Engineer: How does a small helical binder cover a surface where leucines lie among glutamates, lysines and exposed loop backbone? That is the problem on the probable 3-mercaptopyruvate sulfurtransferase Tum1 of Schizosaccharomyces pombe.

Target: MFSVGKKISFILPIKGVLQKLKDNAQKTVLLDATWYLPTDTKNGKKEYLESRLPGAQYFDIDEAKDHKNPLPHMLPPADEFASYVGKLGIDRNTNVIIYDRKGFFSSPRVFWTFKVFGHEHVFLFPNAFNAWKTEGLELETGEPRTPKPVVYEGAKLNKDLVASFDDIVKVIESPDAAGVHIVDARAHERFLGNVPESRPGLASGHIPTSINIPFTETTAAGITAPKPEEDLEKVFSSHGLTDKSVPIITSCGSGVTASVLFAALKECGFKDVRVYDESWSGYGKRANEDSSLLATGP

Starting binder, 81 residues: DDTEVERYIVMAYWTFHFAEIYLEEGKYDRALEMVNLALKYAHRAHELSKKYGHTDLAEEAKRLIEEIEKLLQEIEDAMQS

Here is the predicted structure of the unmutated complex.
């Protein structure tokens, strides 16, 4: 394991991105993972169709999901993930570099999805459009390419990266014996239970024993990029997260911003990090029906 | 300086790659857009490498310009047939 400053990061500045394109052009796919909240007036797919990094494909979080599950953005079955990314020209040996137009918002969710299905050659490119423009590079416009489909082999869900509701219950029932930190990426007022949830039928509050680290504490200039690693370590240590070996489960509203925390924790060397995919969208319904699952306040 | 030249060489190769793909797919307007971007990047790399005295990079950029110009001609021929 390299020391801090010598470790190989999966979060790439533009220089690192360009190096990957130089070294592995035929084996590299740029992936636009832009996604906006349903209440936002913007649409990521429409923006992708208008302009993109040259050669980029679009990964639609709302299409690449478990269509049999009413909860938002649930991981698809492994065979459906394989079929989906294969249509984007991505096989197991492809270098995948993921960006989103907000900077560092929805791309970590797609990064996590690739990691869950065992794709090791996956990287994040934060602040992509601003960095691209600053370096004097142009976007591609016009009709995007439909790549020749490939076969993606060996997609298999890695349970070490995903937490279930049952995993959460085990932590709540035996918090000292579990030794697991549950970290909630939602805004503080939602965690406290001081404001209603936007989705109907969800309790206001948080998972008992969980701590709140709103994902924006881990980002810079709003949500355009992650904070530098030194600053990320200060954020986590201020919340009591100093032992890199302690298991962590991240949660949020629907699994998108929990993945921002996942990426930030992994960048800091935390070894055992899982995302609770249902997040509050699933848990909050259960907590509305069973008050033993609900905590409010600090 | 070397980083700036190398950046343009990388982008010339990247856009050249997509120009070839678009040509194979019969998408001539897209191929033309990409090959012109590739040529722009390769010329910029050549100009800067000569300005900075980077002989090896200047030779690479010149060879790349020649390859891109061949592809441009292929695209133009395909558009006229």
């Amino acid at each position: 394991m390299f020391s801090v400053g010598k470790k190989i990061s999966f979060i790439l500045p533009i220089k690192g991105v360009l190096q990957k394109l130089k070294d592995n052009a035929q084996k590299t796919v740029l992936l636009d993972a832009t996604w906006y909240l349903p209440t936002d007036t913007k649409n990521g797919k429409k923006e992708y169709l208008e302009s993109r990094l040259p050669g980029a494909q679009y990964f639609d979080i709302d299409e690449a999901k478990d269509h049999k599950n009413p909860l938002p953005h649930m991981l698809p079955p492994a065979d459906e993930f394989a079929s989906y990314v294969g249509k984007l020209g991505i096989d197991r040996n492809t270098n995948v570099i993921i960006y989103d137009r907000k900077g560092f918002f929805s791309s970590p969710r797609v990064f996590w999805t690739f990691k869950v299905f065992g794709h090791e050659h996956v990287f994040l490119f934060p602040n992509a459009f601003n960095a691209w423009k600053t370096e004097g590079l142009e976007l591609e416009t016009g009709e995007p390419r439909t790549p020749k489909p490939v076969v993606y082999e060996g997609a298999k869900l890695n349970k070490d990266l995903v937490a279930s509701f049952d995993d959460i219950v085990k932590v709540i029932e035996s918090p000292d014996a579990a030794g697991v930190h549950i970290v909630d990426a939602r805004a503080h007022e939602r965690f406290l239970g001081n404001v209603p949830e936007s989705r109907p039928g969800l309790a206001s509050g948080h998972i008992p024993t969980s701590i709140n680290i709103p994902f924006t504490e881990t980002t810079a200039a709003g949500i355009t990029a992650p904070k530098p690693e030194e600053d990320l370590e200060k954020v986590f240590s201020s919340h009591g997260l100093t032992d890199k070996s302690v298991p962590i489960i991240t949660s949020c509203g629907s699994g998108v911003t929990a993945s921002v925390l996942f990426a930030a924790l992994k960048e800091c060397g935390f070894k055992d990090v899982r995302v609770y995919d249902e997040s509050w969208s699933g848990y909050g319904k259960r907590a509305n029906e069973d008050s033993s699952l609900l905590a409010t306040g600090p | 300086d070397d980083t700036e030249v190398e950046r343009y060489i990388v982008m010339a190769y990247w856009t050249f790659h997509f120009a070839e793909i678009y040509l194979e797919e019969g998408k001539y307007d897209r191929a033309l857009e990409m090959v012109n971007l590739a040529l722009k990047y390769a010329h910029r790399a050549h100009e800067l490498s000569k300005k900075y005295g980077h002989t090896d990079l200047a030779e690479e950029a010149k060879r790349l310009i020649e390859e891109i110009e061949k592809l441009l001609q292929e695209i133009e021929d395909a558009m006229q047939s």

Analyst: All structures and binding outcomes here are computed predictions, not experimental measurements. The binder's first helix runs from target Leu18 to Arg145, while its second follows the target loop from Leu137 to Thr141. Each variant is compared with the parent, the best design so far.

Engineer: Would p.Trp14Gln leave binding unaffected?

Analyst: No, predicted binding drops sharply. In the first helix, Trp14 rests against target Leu21, Ala25, Thr28 and Leu30 and hydrogen-bonds to the Pro54 backbone. The variant cannot be placed reliably, plausibly because glutamine lacks that broad ring.

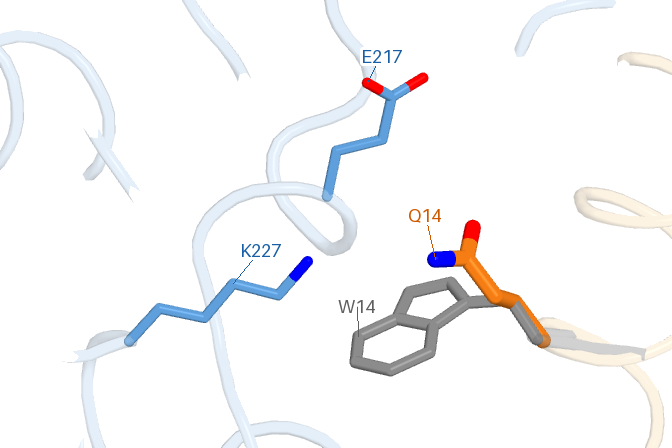
Overlaid poses show p.Trp14Gln with target Glu217 and Lys227, the old side chain gray, the new orange and target residues blue. These views use one predicted model apiece and draw its polar contacts as dashes; the text follows the consensus of the predictions, so the two can differ.

Engineer: Does p.Val10Glu improve, impair or maintain binding?

Analyst: It is predicted to impair it greatly. Val10, one turn earlier, touches target Leu18 and Lys22. Glutamate leaves the pose uncertain, suggesting that this spot needs a nonpolar group.

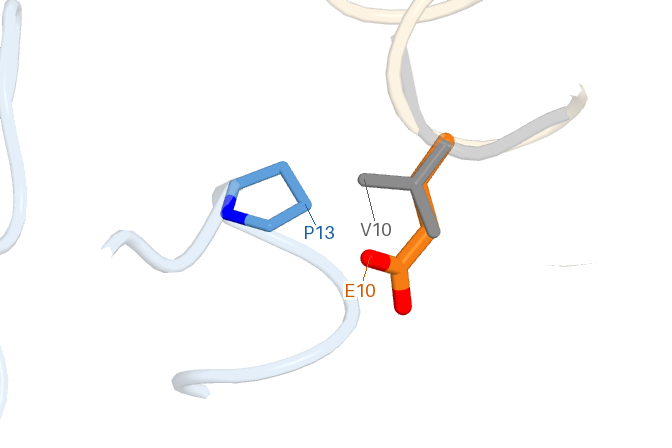
Overlaid poses show p.Val10Glu with target Pro13.

Engineer: With only p.Val10Phe, how would affinity compare?

Analyst: Predicted affinity is far lower, again without a dependable pose. Phenylalanine is nonpolar, but its ring may not fit valine's space.

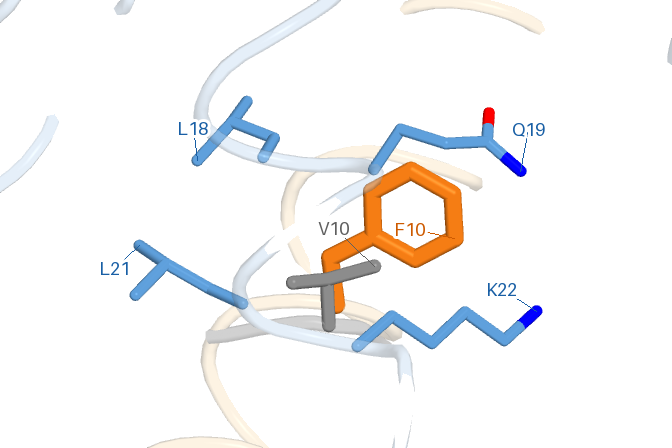
Mutation p.Val10Phe is shown with target Leu18, Gln19, Leu21 and Lys22.

Engineer: Should we expect improvement from p.Val10Ile?

Analyst: Yes, improvement is predicted, and this becomes the parent. Isoleucine keeps valine's contacts with target Leu18 and Lys22, and its extra carbon probably fills the space better. Elsewhere, binder Arg30 gains hydrogen bonds to the target backbone at Thr141 and Glu143.

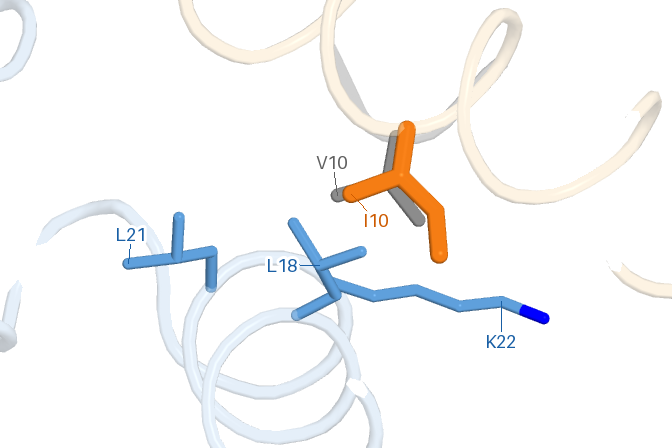
Mutation p.Val10Ile is shown with target Leu18, Leu21 and Lys22.

Engineer: What is the net effect of p.Arg7Lys?

Analyst: A predicted gain, which is carried forward. Both first-helix side chains touch target Leu18 and form a salt bridge with Glu135. Lysine adds a hydrogen bond to that glutamate's backbone, though arginine makes one in the starting design, so the explanation is tentative.

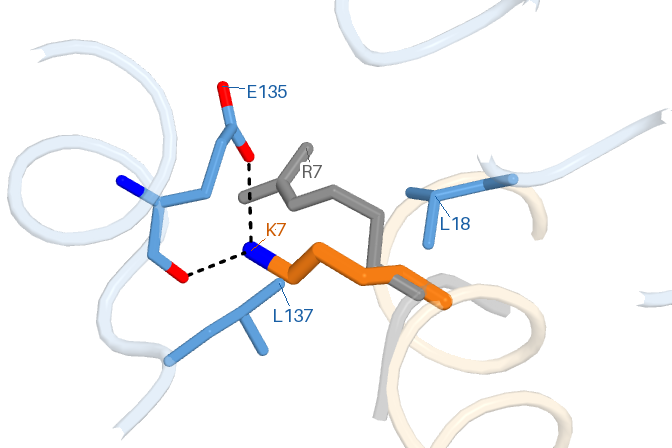
Mutation p.Arg7Lys is shown with target Leu18, Glu135 and Leu137.

Engineer: Would p.Thr15Tyr/p.Tyr41Ile be preferred over the parent?

Analyst: No, the parent is predicted to bind far better. Tyr15 leans on target Pro54, which threonine only grazes. On the second helix, however, Ile41 gives up tyrosine's contact with target Leu137 and hydrogen bond to the Glu138 backbone. Either mutation could be responsible.

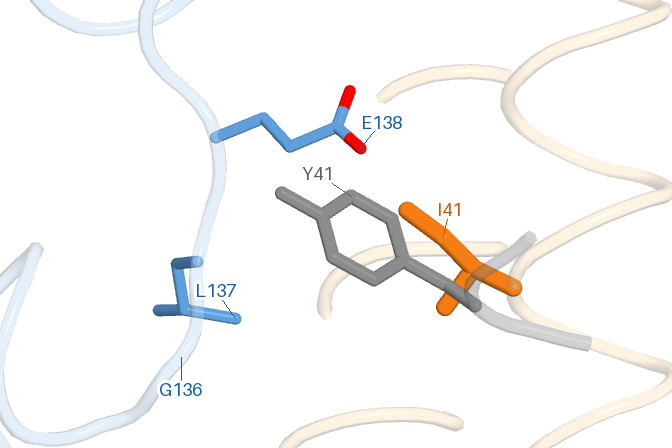
Mutation p.Tyr41Ile is shown with target Gly136, Leu137 and Glu138.

Engineer: Would binding stay unchanged with p.Lys7Trp/p.Thr15Ile?

Analyst: No, modelled binding falls steeply. Trp7 touches target Lys15, Leu18 and Glu135 but loses the salt bridge and backbone hydrogen bond, while Ile15 meets target Pro54. The lost charge pairing may matter, though neither mutation is isolated.

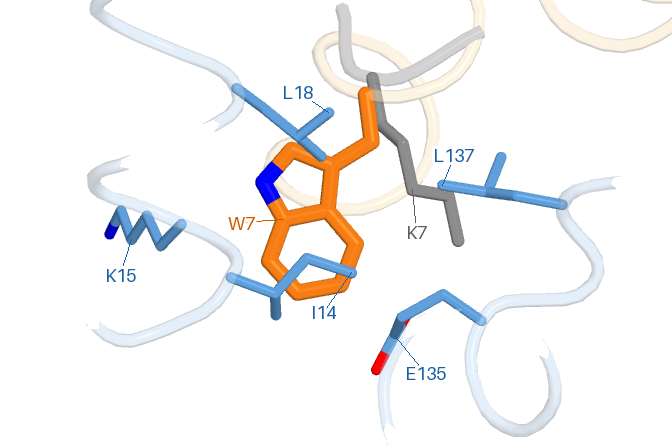
Mutation p.Lys7Trp is shown with target Lys15, Leu18 and Glu135.

Engineer: Does p.Glu6Tyr/p.Ile21Asp help, hurt or maintain binding?

Analyst: It is predicted to hurt badly. In the parent's first helix, Glu6 skims target Lys22 and Ile21 lies against target Arg145. With no reliable pose for the variant, contacts cannot settle the cause.

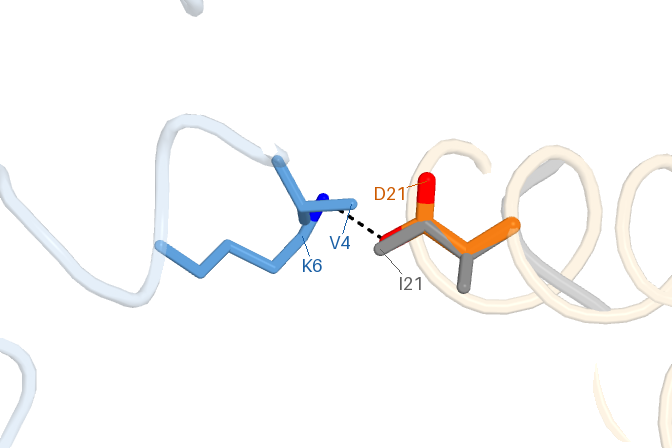
Overlaid poses show p.Ile21Asp with target Val4 and Lys6.

Engineer: How would affinity compare with p.Asp2Leu/p.Thr15Val?

Analyst: Predicted affinity is higher, and both mutations are kept. In the N-terminal loop, Asp2 has no lasting partner, whereas Leu2 touches target Leu18 and its backbone hydrogen-bonds to target Lys15. Val15 swaps a hydroxyl for a methyl and settles against target Pro54. Either nonpolar contact could help.

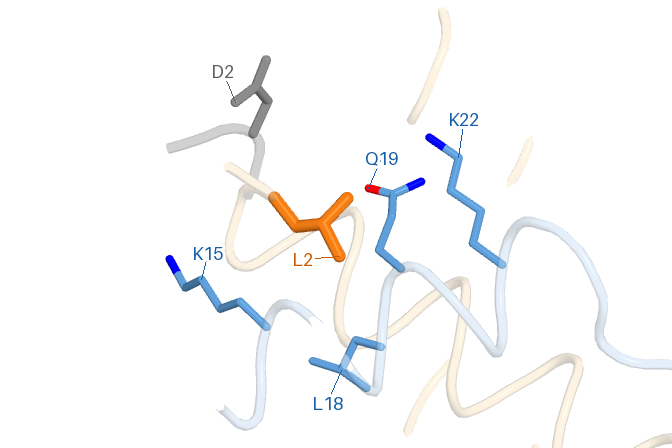
Overlaid poses show p.Asp2Leu with target Lys15, Leu18, Gln19 and Lys22.

Engineer: Should p.Phe18Asp/p.Glu25Tyr improve the binder?

Analyst: No, a large decline is expected, and the pose is unresolved. In the first helix, Phe18 covers target Gly55 and Arg145, while Glu25 brushes target Arg145 and Thr146. Replacing nonpolar cover with a short acid may be costly, but Tyr25 could contribute too.

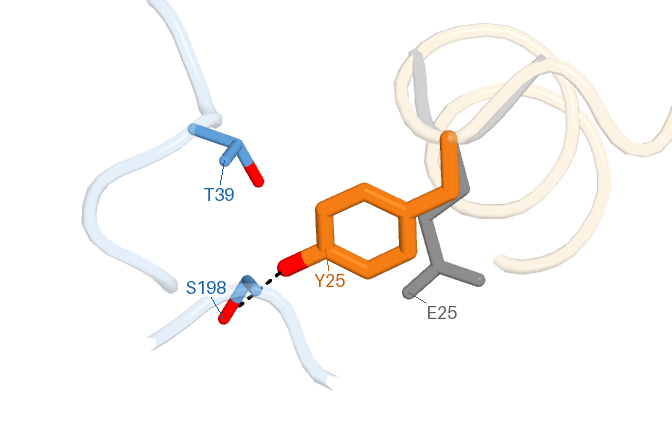
Overlaid poses show p.Glu25Tyr with target Thr39 and Ser198.

Engineer: What does p.His17Thr/p.Tyr41Lys do overall?

Analyst: It brings a large predicted loss. Binder position 17 stays at the margin, near target Gln26. Lys41 pairs with target Glu138 and bonds to the Gly136 backbone, but binder positions 7, 8 and 41 all lose contact with target Leu137. Uncovering that leucine may outweigh the new salt bridge.

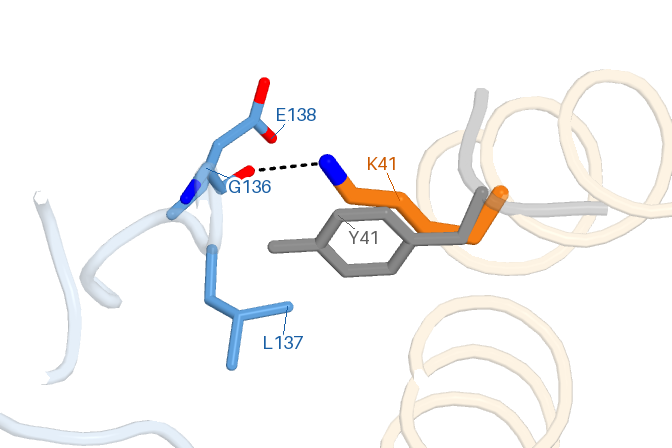
Mutation p.Tyr41Lys is shown with target Gly136, Leu137 and Glu138.

Engineer: Is p.Lys27His/p.Arg30Ser preferable to the parent?

Analyst: No, predicted binding is about equal, so the parent stays. In the binder's connecting loop, His27 loses lysine's bonds to target Glu143 and Thr146. Ser30 trades packing against target Gly142 and Glu143 for a hydrogen bond to the latter's backbone. These changes may offset each other or matter little.

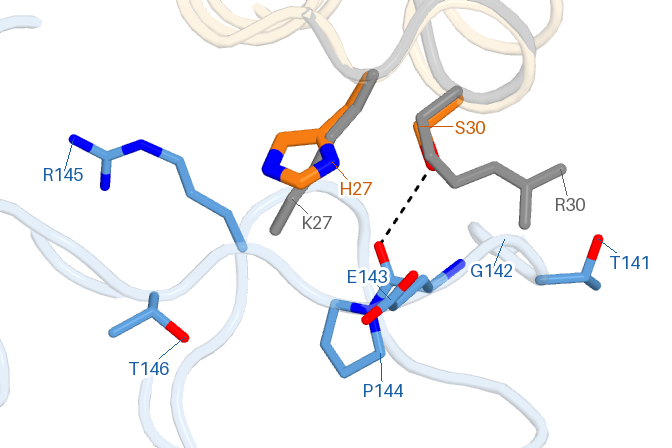
Mutations p.Lys27His/p.Arg30Ser are shown with target Thr141 through Thr146.

Engineer: Is binding unaffected by p.Phe18Leu/p.Ile21Glu?

Analyst: No, predicted binding rises, making this the parent. Binder Leu18 covers target Pro54 and Gly55, leaving Arg145. Glu21 forms a salt bridge with that arginine, which Ile21 no longer touches steadily, and binder Glu24 pairs with target Lys148. Better charge matching plausibly helps, though the credit cannot be divided.

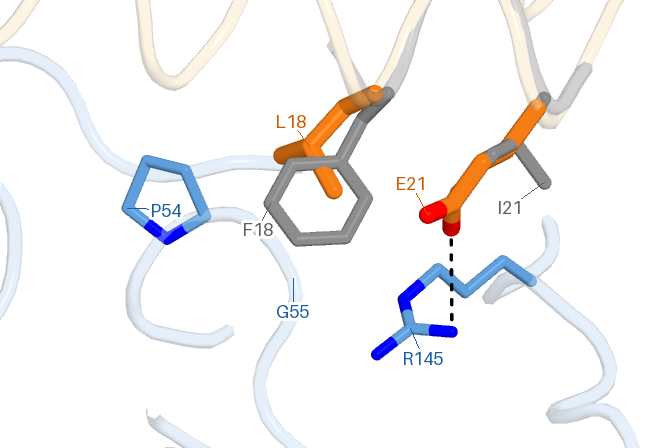
Mutations p.Phe18Leu/p.Ile21Glu are shown with target Pro54, Gly55 and Arg145.

Engineer: Would p.Lys7Phe strengthen, weaken or preserve binding?

Analyst: It is expected to weaken it. The ring touches target Lys15, Leu18 and Glu135, but loses Leu137 and both polar bonds to Glu135. This single mutation suggests that a positive charge suits the position better than a ring.

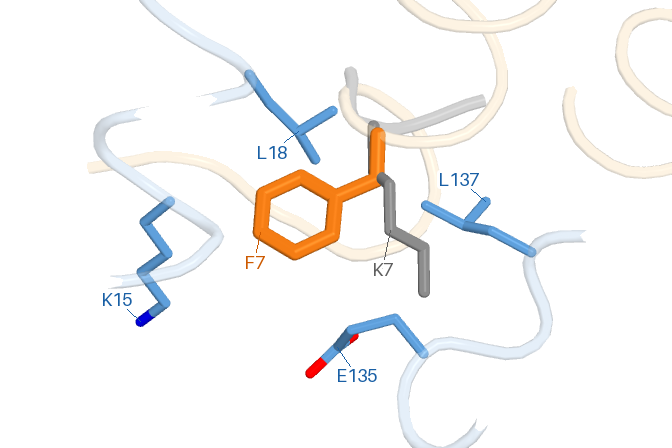
Mutation p.Lys7Phe is shown with target Lys15, Leu18, Glu135 and Leu137.

Engineer: Imagine p.Glu21Ser/p.Lys40His. How does affinity compare?

Analyst: Computed affinity is slightly lower. Ser21 hardly reaches target Arg145, and His40, on the second helix, lacks lysine's pairing with target Glu138. A new salt bridge between binder Glu6 and target Lys22 may soften these losses.

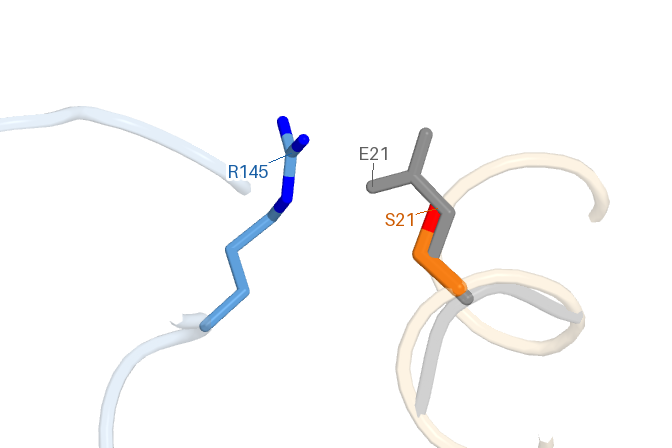
Mutation p.Glu21Ser is shown with target Arg145.

Engineer: Can we expect improvement from p.Tyr8Leu/p.Met34Lys?

Analyst: No, a steep decline is predicted. First-helix Leu8 loses tyrosine's faint contact with target Glu135 through Leu137. Second-helix Lys34 keeps methionine's contact with target Glu140 and adds a salt bridge. Binder Lys7 loses target Leu137 and its hydrogen bond to the Glu135 backbone, but the contacts do not clearly explain so large a drop.

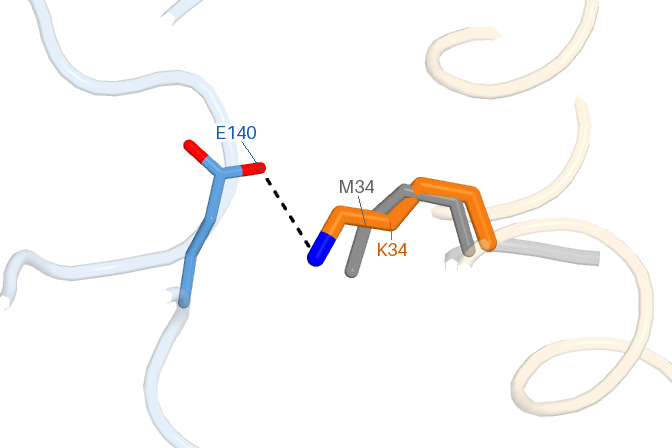
Mutation p.Met34Lys is shown with target Glu140.

Engineer: Which design ranks highest overall?

Analyst: The one carrying p.Asp2Leu/p.Arg7Lys/p.Val10Ile/p.Thr15Val/p.Phe18Leu/p.Ile21Glu. It is predicted to bind far better than the start, with a confidently modelled interface.

Its sequence: DLTEVEKYIIMAYWVFHLAEEYLEEGKYDRALEMVNLALKYAHRAHELSKKYGHTDLAEEAKRLIEEIEKLLQEIEDAMQS

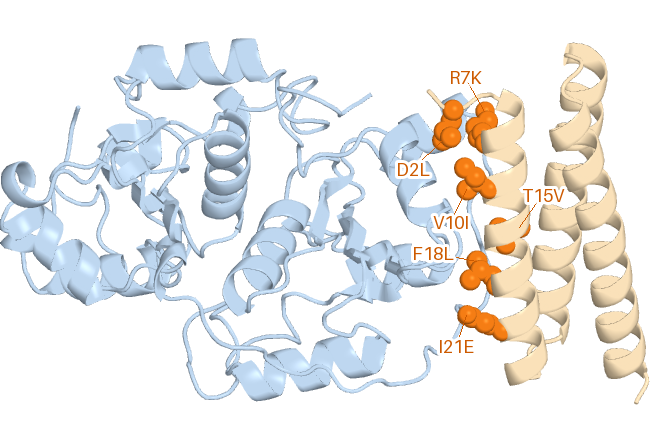
The final complex shows the target in pale blue and the binder in pale orange, with side chains that differ from the start as orange spheres.

Engineer: What does this target want from a binder?

Analyst: The predictions favor a closely fitted nonpolar face on the first helix: Ile10, Met11 and Trp14 over the patch around target Leu18 and Leu21, with Lys7 reaching target Glu135. Binder Leu2 extends that cover, and binder Val15 and Leu18 meet target Pro54, though these three are supported only by paired mutations.

Paired variants also favor Tyr41 over target Leu137, Glu21 opposite target Arg145 and, more weakly, Lys40 opposite target Glu138.

The predictions argue against glutamine at binder position 14, an acid or bulky ring at 10, and aromatics at 7. They also caution against trading nonpolar side chains for salt bridges, since the variants carrying Lys34 or Lys41 each gain one and still rank far lower.